A leucine lies midway along a β-strand of our target, a NUDIX family hydrolase from Lactobacillaceae, with a methionine on either side. Our starting nanobody lays its CDR3 loop along that strand, backbone to backbone.

Here is the target: MIDPVFGRKDPKLDYHTRIGAYGVIPDHSGARLLILQAPNHALFLPGGGVEEGETPEVTLARELLEEFGATVHVTQKLGKSSEYFYSHHRQTAYYHPATFFVCDQLAFVQDPLETFNTLMLMPIDLAIAELKRPTHRWAVAKWLANQPKR

And here is the nanobody: DVQLVESGGGLVQAGGSLRLSCAASGFSFFLYNMYWGRQAPGKGREWVSGITVDGDLKAYASSVKGRFTISRDNAKNTLYLQMNNLKPEDTALYYCARSSLNVFLISKTDFKHWGQGTQVTVSS

The two are predicted to dock like this:
Amino acid sequence: MIDPVFGRKDPKLDYHTRIGAYGVIPDHSGARLLILQAPNHALFLPGGGVEEGETPEVTLARELLEEFGATVHVTQKLGKSSEYFYSHHRQTAYYHPATFFVCDQLAFVQDPLETFNTLMLMPIDLAIAELKRPTHRWAVAKWLANQPKR
Amino acid sequence: DVQLVESGGGLVQAGGSLRLSCAASGFSFFLYNMYWGRQAPGKGREWVSGITVDGDLKAYASSVKGRFTISRDNAKNTLYLQMNNLKPEDTALYYCARSSLNVFLISKTDFKHWGQGTQVTVSS
Repeated sequence: MIDPVFGRKDPKLDYHTRIGAYGVIPDHSGARLLILQAPNHALFLPGGGVEEGETPEVTLARELLEEFGATVHVTQKLGKSSEYFYSHHRQTAYYHPATFFVCDQLAFVQDPLETFNTLMLMPIDLAIAELKRPTHRWAVAKWLANQPKR
Repeated sequence: DVQLVESGGGLVQAGGSLRLSCAASGFSFFLYNMYWGRQAPGKGREWVSGITVDGDLKAYASSVKGRFTISRDNAKNTLYLQMNNLKPEDTALYYCARSSLNVFLISKTDFKHWGQGTQVTVSS
């Protein structure tokens, strides 16, 4: 019932809220997930920051076209989790609550609009081990735990 | 030792076709996702196409999608690229490449093992 929170809020800091929306998006085989590698080599689920006036679903759809040139069908809202962290680069404390969806019907329909990332299909176990954010790792693990046994 | 030897390049008129081959040795070919890349004179390397170990996924750069077809024959340790409707901008040195393993790349990346390349020149 309670949404997981990662990291610890430091009461001495002012936190900037950045709301996110992300997708757990298996390929057709179900054995690999769509993953984005940023230029600094960090790995993320597809998605990004919710912009003014957007629902999380709209955010995910927009980010998939921008980052991957892709469309999906959202099958389920998997849940929410959040993280408190400090960015040394930006010298800013962030509160990053995020909504996670499960998607199917991945299709690449155009070139991505953003070309600075590396795009990959990654085995599920490797994604759980290597995703940068604890919220993203939690989402994949939760999705995997919800899968029918085979 | 890993060897990747490309062949099948040459001079061809625009609109023509070529089939490239990449003979692999020195490793268990069937365990690796394989890729084609190219480098035009004075330009950086460009990812062209990739294929998974069993061929269940094939990916293409948008500049070649619909014109190029990647395939592999694991019994012959050979990777192929069928290139149709060639354009002058396809002129490049074409390389096959092996990546390390479990991840299938669907966009540009650095590879550790490249062949020597085969030259494709498309005249207008």

Every structure and outcome here is a model's prediction, untested by experiment. Numbering runs sequentially along each chain, without an antibody scheme. We compare each mutant with the reference, the best design so far, and carry its mutations forward only if it does better.

## Mutant 1: four CDR3 positions

We begin with N102→I, V103→W, F104→Y and S107→T in the binder. The original residues respectively graze target P123, rest on M122, pair with L121's backbone and hydrogen-bond to L119's.

The modelled interaction gets much weaker, and no reliable pose emerges. Added bulk may crowd the strand, but we cannot single out one mutation.

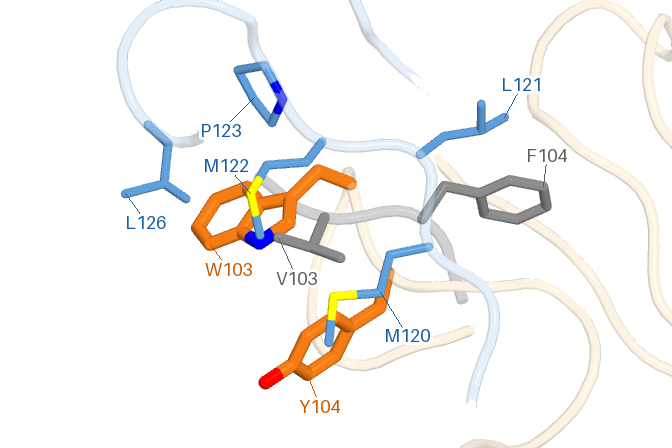
Binder V103→W and F104→Y near target M120, L121 and M122, with old side chains gray, new ones orange and target residues blue. Each close-up shows one of several predicted models, with close polar atoms joined by dashes; the discussion ignores those that don't recur across predictions.

## Mutant 2: positions 102 and 103

Now take N102→L and V103→Y, where the asparagine brushes target P123 and the valine meets M122.

This is expected to be a much weaker binder, and its placement is uncertain. Perhaps an aromatic ring at 103 fits poorly against the methionine.

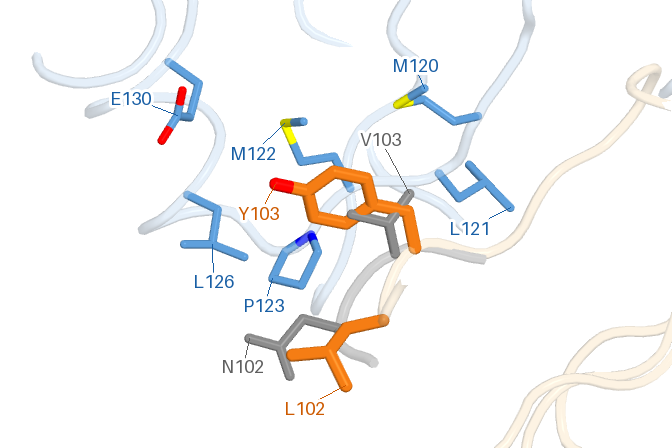
Binder V103→Y and N102→L near target M122, P123 and L126.

## Mutant 3: the paired backbone

Next come F104→L and I106→Y. Binder F104 pairs with target L121, while I106 pairs with target L119 and also touches F108 and M120.

Predicted binding falls sharply, without a dependable pose. Both replacements can still make backbone hydrogen bonds, so side-chain shape is the likelier problem.

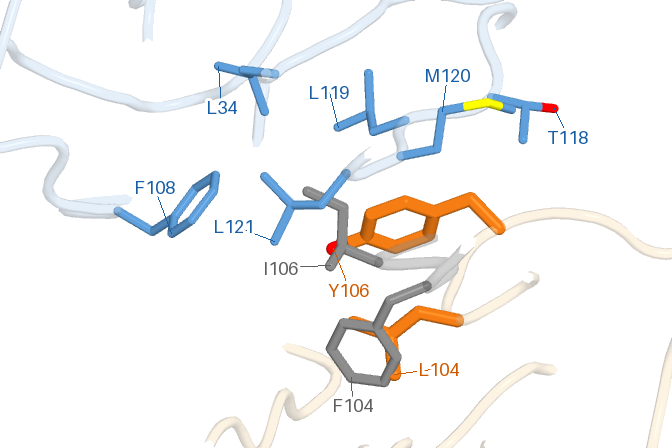
Binder I106→Y and F104→L, overlaid on the reference pose, near target F108, L119 and L121.

## Mutant 4: two charges

D56→K reverses a CDR2 charge that forms a salt bridge with target R32. K108→T replaces a lysine that skims target T118.

The modelled interaction becomes far weaker, and the complex is unresolved. Lysine beside arginine could be repulsive, though that mutation is not tested alone.

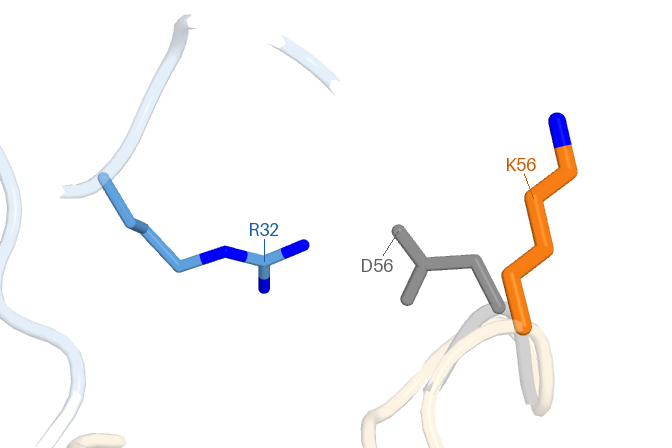
Binder D56→K, overlaid on the reference pose, beside target R32.

## Mutant 5: positions 56 and 104

D56→S removes the acid facing target R32, and F104→E replaces the ring lying on target L121.

We again expect a much weaker binder, with no trustworthy pose. Burying a charge against leucine is a plausible cost.

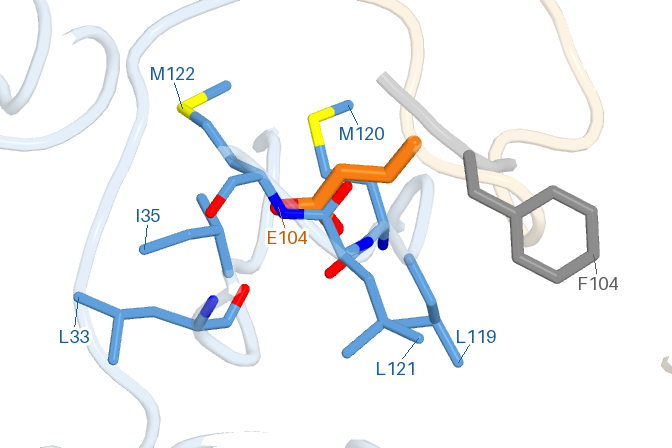
Binder F104→E, overlaid on the reference pose, near target M120, L121 and M122.

## Mutant 6: CDR2 and CDR3

Consider V53→S, L57→F, N102→S and S107→N. Binder V53 has no steady partner, and L57 grazes target D27, R32 and L121. Binder N102 brushes target P123, while S107 bonds to target L119's backbone.

The modelled interaction gets stronger, and this becomes the reference. Binder F57 settles against target F108 and L121, S102 meets target P123, and N107 hydrogen-bonds to the backbones of target N117 and L119. Target R32 now contacts binder T52 and bridges to D54, while binder D56 sits near the like charge of target D27. Broader hydrophobic contact and the extra hydrogen bond may both contribute.

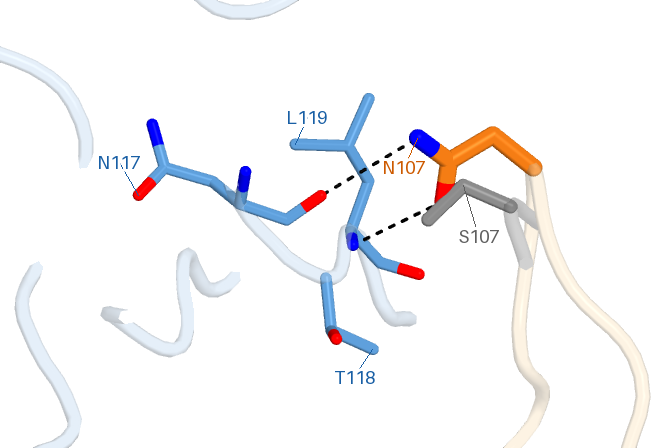
Binder S107→N beside target N117, T118 and L119.

## Mutant 7: positions 57 and 106

F57→L and I106→V shrink two residues that touch target F108. The first also covers target L121, and the second L119 and M120.

The result is expected to be a far weaker binder. We have no firm pose, but smaller side chains may leave this hydrophobic patch underfilled.

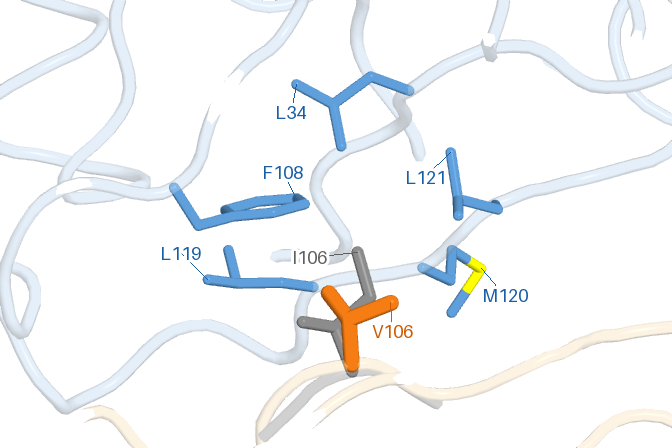
Binder I106→V near target L34, F108 and L119.

## Mutant 8: positions 56 and 102

Here D56→S removes the acid near target D27, and S102→L replaces the serine against target P123.

The modelled interaction weakens greatly, and no convincing pose remains. Since relieving repulsion should be harmless, suspicion falls on the leucine.

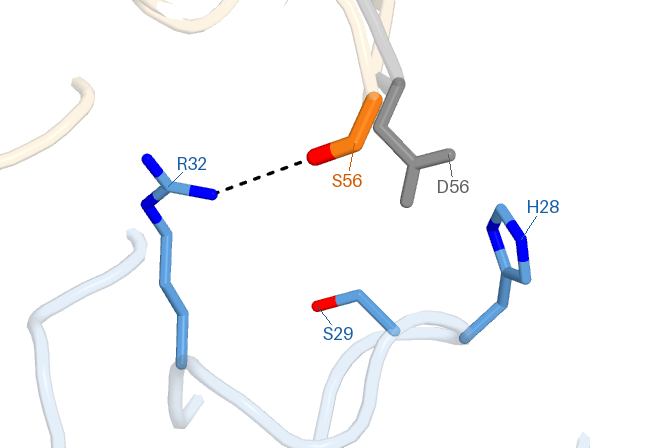
Binder D56→S near target H28, S29 and R32.

## Mutant 9: neighbours exchanged

F104→L and L105→F swap the side chains resting on target L121 and M120.

Predicted binding is much weaker, with the binder's position unsettled. Composition is unchanged, which suggests that each position needs its own shape.

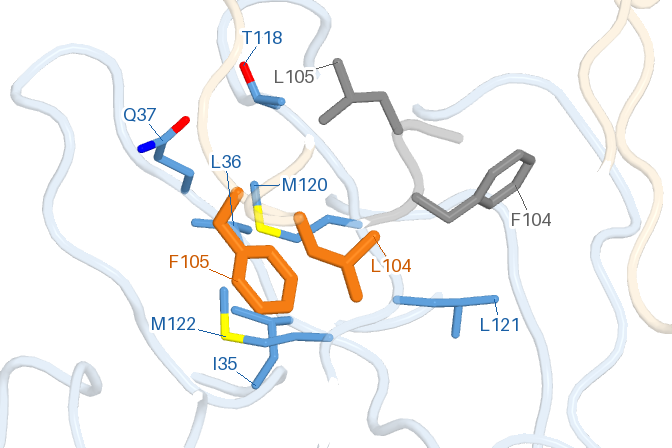
Binder L105→F and F104→L, overlaid on the reference pose, near target M120 and L121.

## Mutant 10: across both loops

We combine D56→S, F57→Y, F104→K and I106→L. The aspartate lies near target D27, both phenylalanines touch target L121, and the isoleucine contacts target F108, L119 and M120.

This should be a much weaker binder, according to the model, which cannot place it reliably. Lysine on a hydrophobic surface is one possible cause.

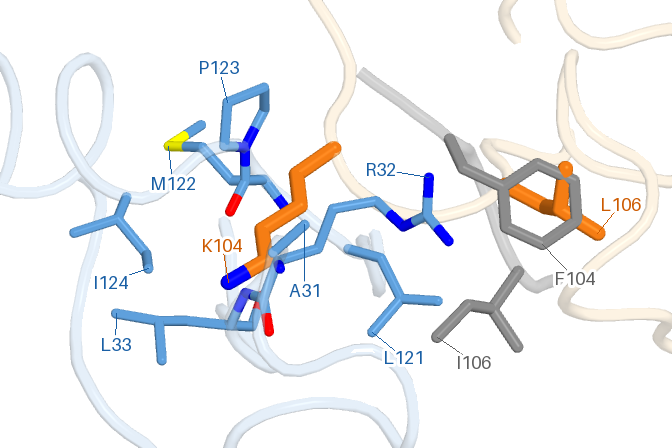
Binder F104→K and I106→L, overlaid on the reference pose, with target R32, L121 and M122.

## Mutant 11: positions 56 and 101

D56→S, beside target D27, now comes with L101→T, at a position without a steady target contact.

The modelled interaction strengthens, and both mutations enter the reference. Binder S56 lightly touches target D27, S29 and R32, T101 still has no partner, and I106 gains contact with target L121. Losing the repulsion may help, though contacts explain no role for T101. The earlier losses involving S56 probably owe more to its companion mutations.

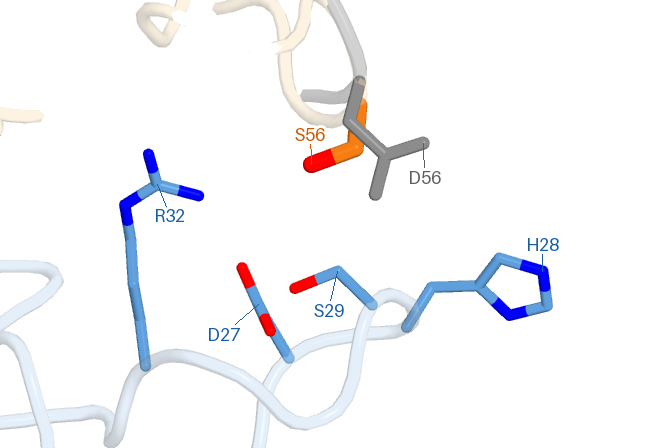
Binder D56→S near target D27, S29 and R32.

## Mutant 12: positions 102 and 104

S102→Y replaces a serine that now only grazes target L121, P123 and L126. F104→L replaces the ring on target L121.

We expect a far weaker binder. Its Y102 merely brushes target P123, and L104 keeps both backbone pairing and packing, but I106 loses target L121. Looser packing may contribute, although these modest changes hardly explain so large a drop.

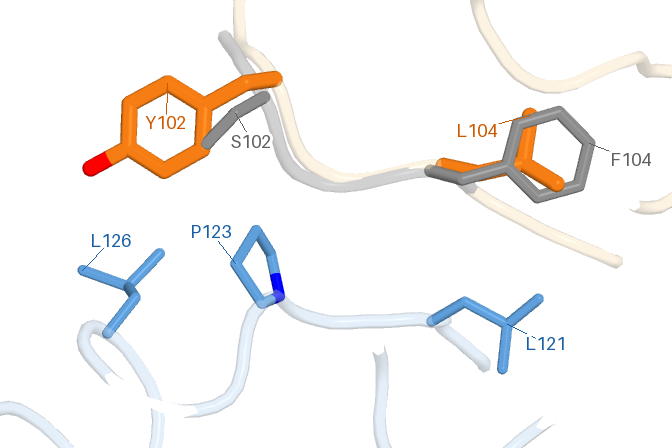
Binder F104→L and S102→Y near target L121, P123 and L126.

## Mutant 13: methionine and phenylalanine

With S102→M and V103→F, we change the serine skimming target L121, P123 and L126, and the valine against target M120 and M122.

The modelled interaction gets much weaker, leaving no credible pose. Once more, an aromatic residue at 103 may be too bulky, though 102 changes with it.

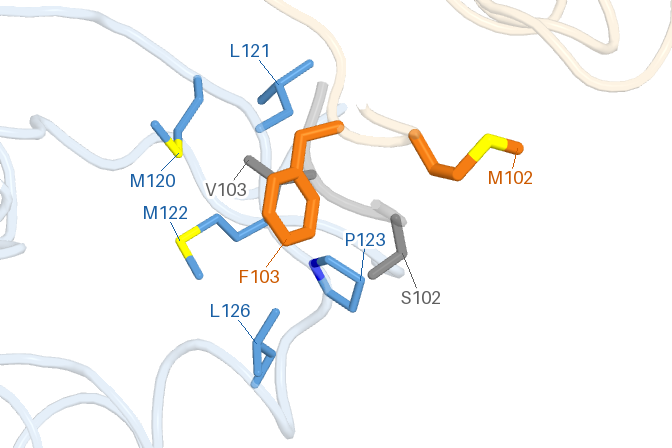
Binder V103→F and S102→M near target M120, M122 and P123.

## Mutant 14: two serines

S56→T and S102→R alter two light contacts, the first with target D27, S29 and R32, the second with L121, P123 and L126.

This is expected to be a stronger binder, and we adopt it as the reference. Binder R102 lies along target P123 and L126 and forms a salt bridge with D125, while binder T56 only grazes target S29 and R32. Arginine probably suits this spot because its long stem ends in a positive charge, which the hydrophobic replacements lack.

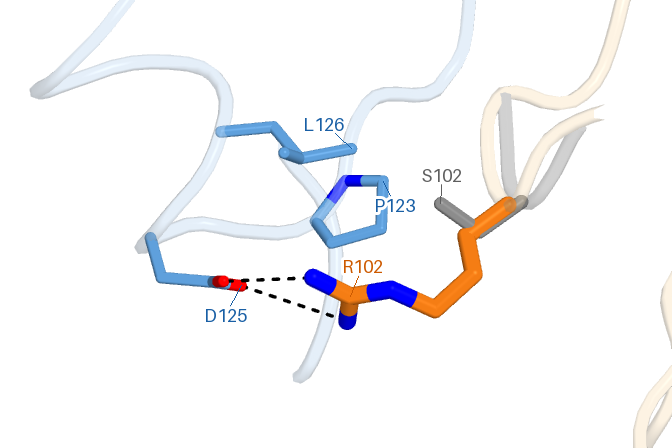
Binder S102→R near target P123, D125 and L126.

## Mutant 15: positions 108 and 109

K108→G removes a side chain now resting on target T118. T109→I changes one with no lasting target contact.

The modelled interaction gets stronger, so the reference takes both mutations. Neither new residue steadily touches the target, but binder S62 regains the starting design's hydrogen bond to target D111. Glycine may let the loop relax, though the local contacts offer no explanation.

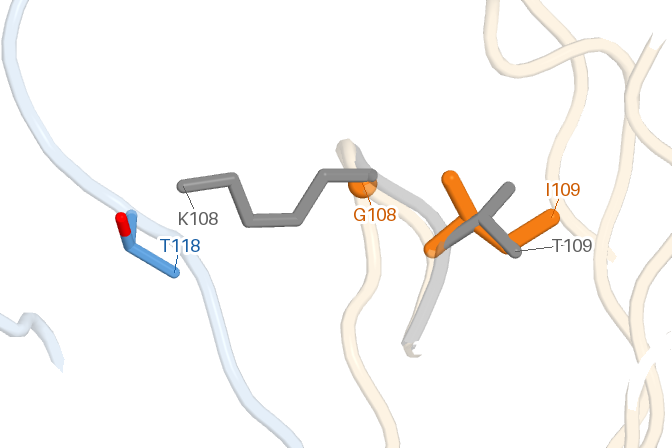
Binder K108→G and T109→I near target T118.

## Mutant 16: positions 52 and 106

T52→E changes the threonine against target R32. I106→W enlarges the residue that pairs with target L119 and touches M120 and L121.

Predicted binding becomes far weaker, with no dependable pose. Tryptophan may overfill the isoleucine's space, although the glutamate could also contribute.

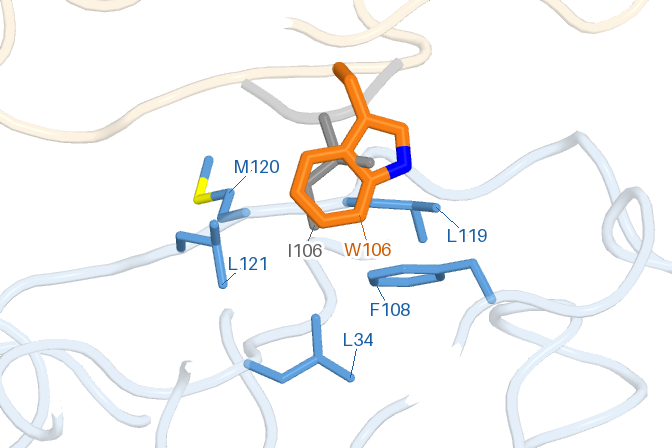
Binder I106→W near target L34, F108 and L119.

## What this target wants

The best design is mutant 15, expected to be a much stronger binder than the starting nanobody.

Its sequence is: DVQLVESGGGLVQAGGSLRLSCAASGFSFFLYNMYWGRQAPGKGREWVSGITSDGTFKAYASSVKGRFTISRDNAKNTLYLQMNNLKPEDTALYYCARSSTRVFLINGIDFKHWGQGTQVTVSS

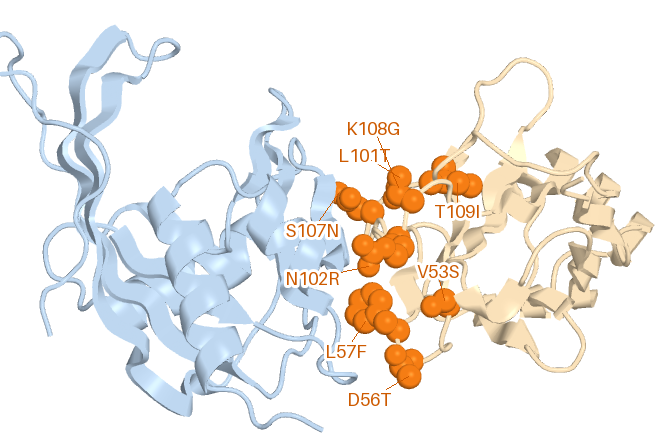
The whole final complex, with the target pale blue, the binder pale orange and side chains that differ from the start as orange spheres.

The predictions favor a CDR3 whose F104 and I106 pair with the backbone of target L121 and L119. Binder V103 and L105 cover the strand's methionines, and F57 adds an aromatic ring against target F108 and L121.

Around that hydrophobic core, they favor matched polar groups. Binder R102 reaches target D125, N107 bonds to the target backbone, and S62 meets target D111. Binder T52, D54 and T56 surround target R32, with T56 hydrogen-bonding to it in the final model. A small, neutral side chain appears to suit position 56.

They argue against aromatics at binder 103, charges or leucine at 104, reshaping 106 and large uncharged residues at 102. Because the mutations always come in groups, each of these preferences remains an inference.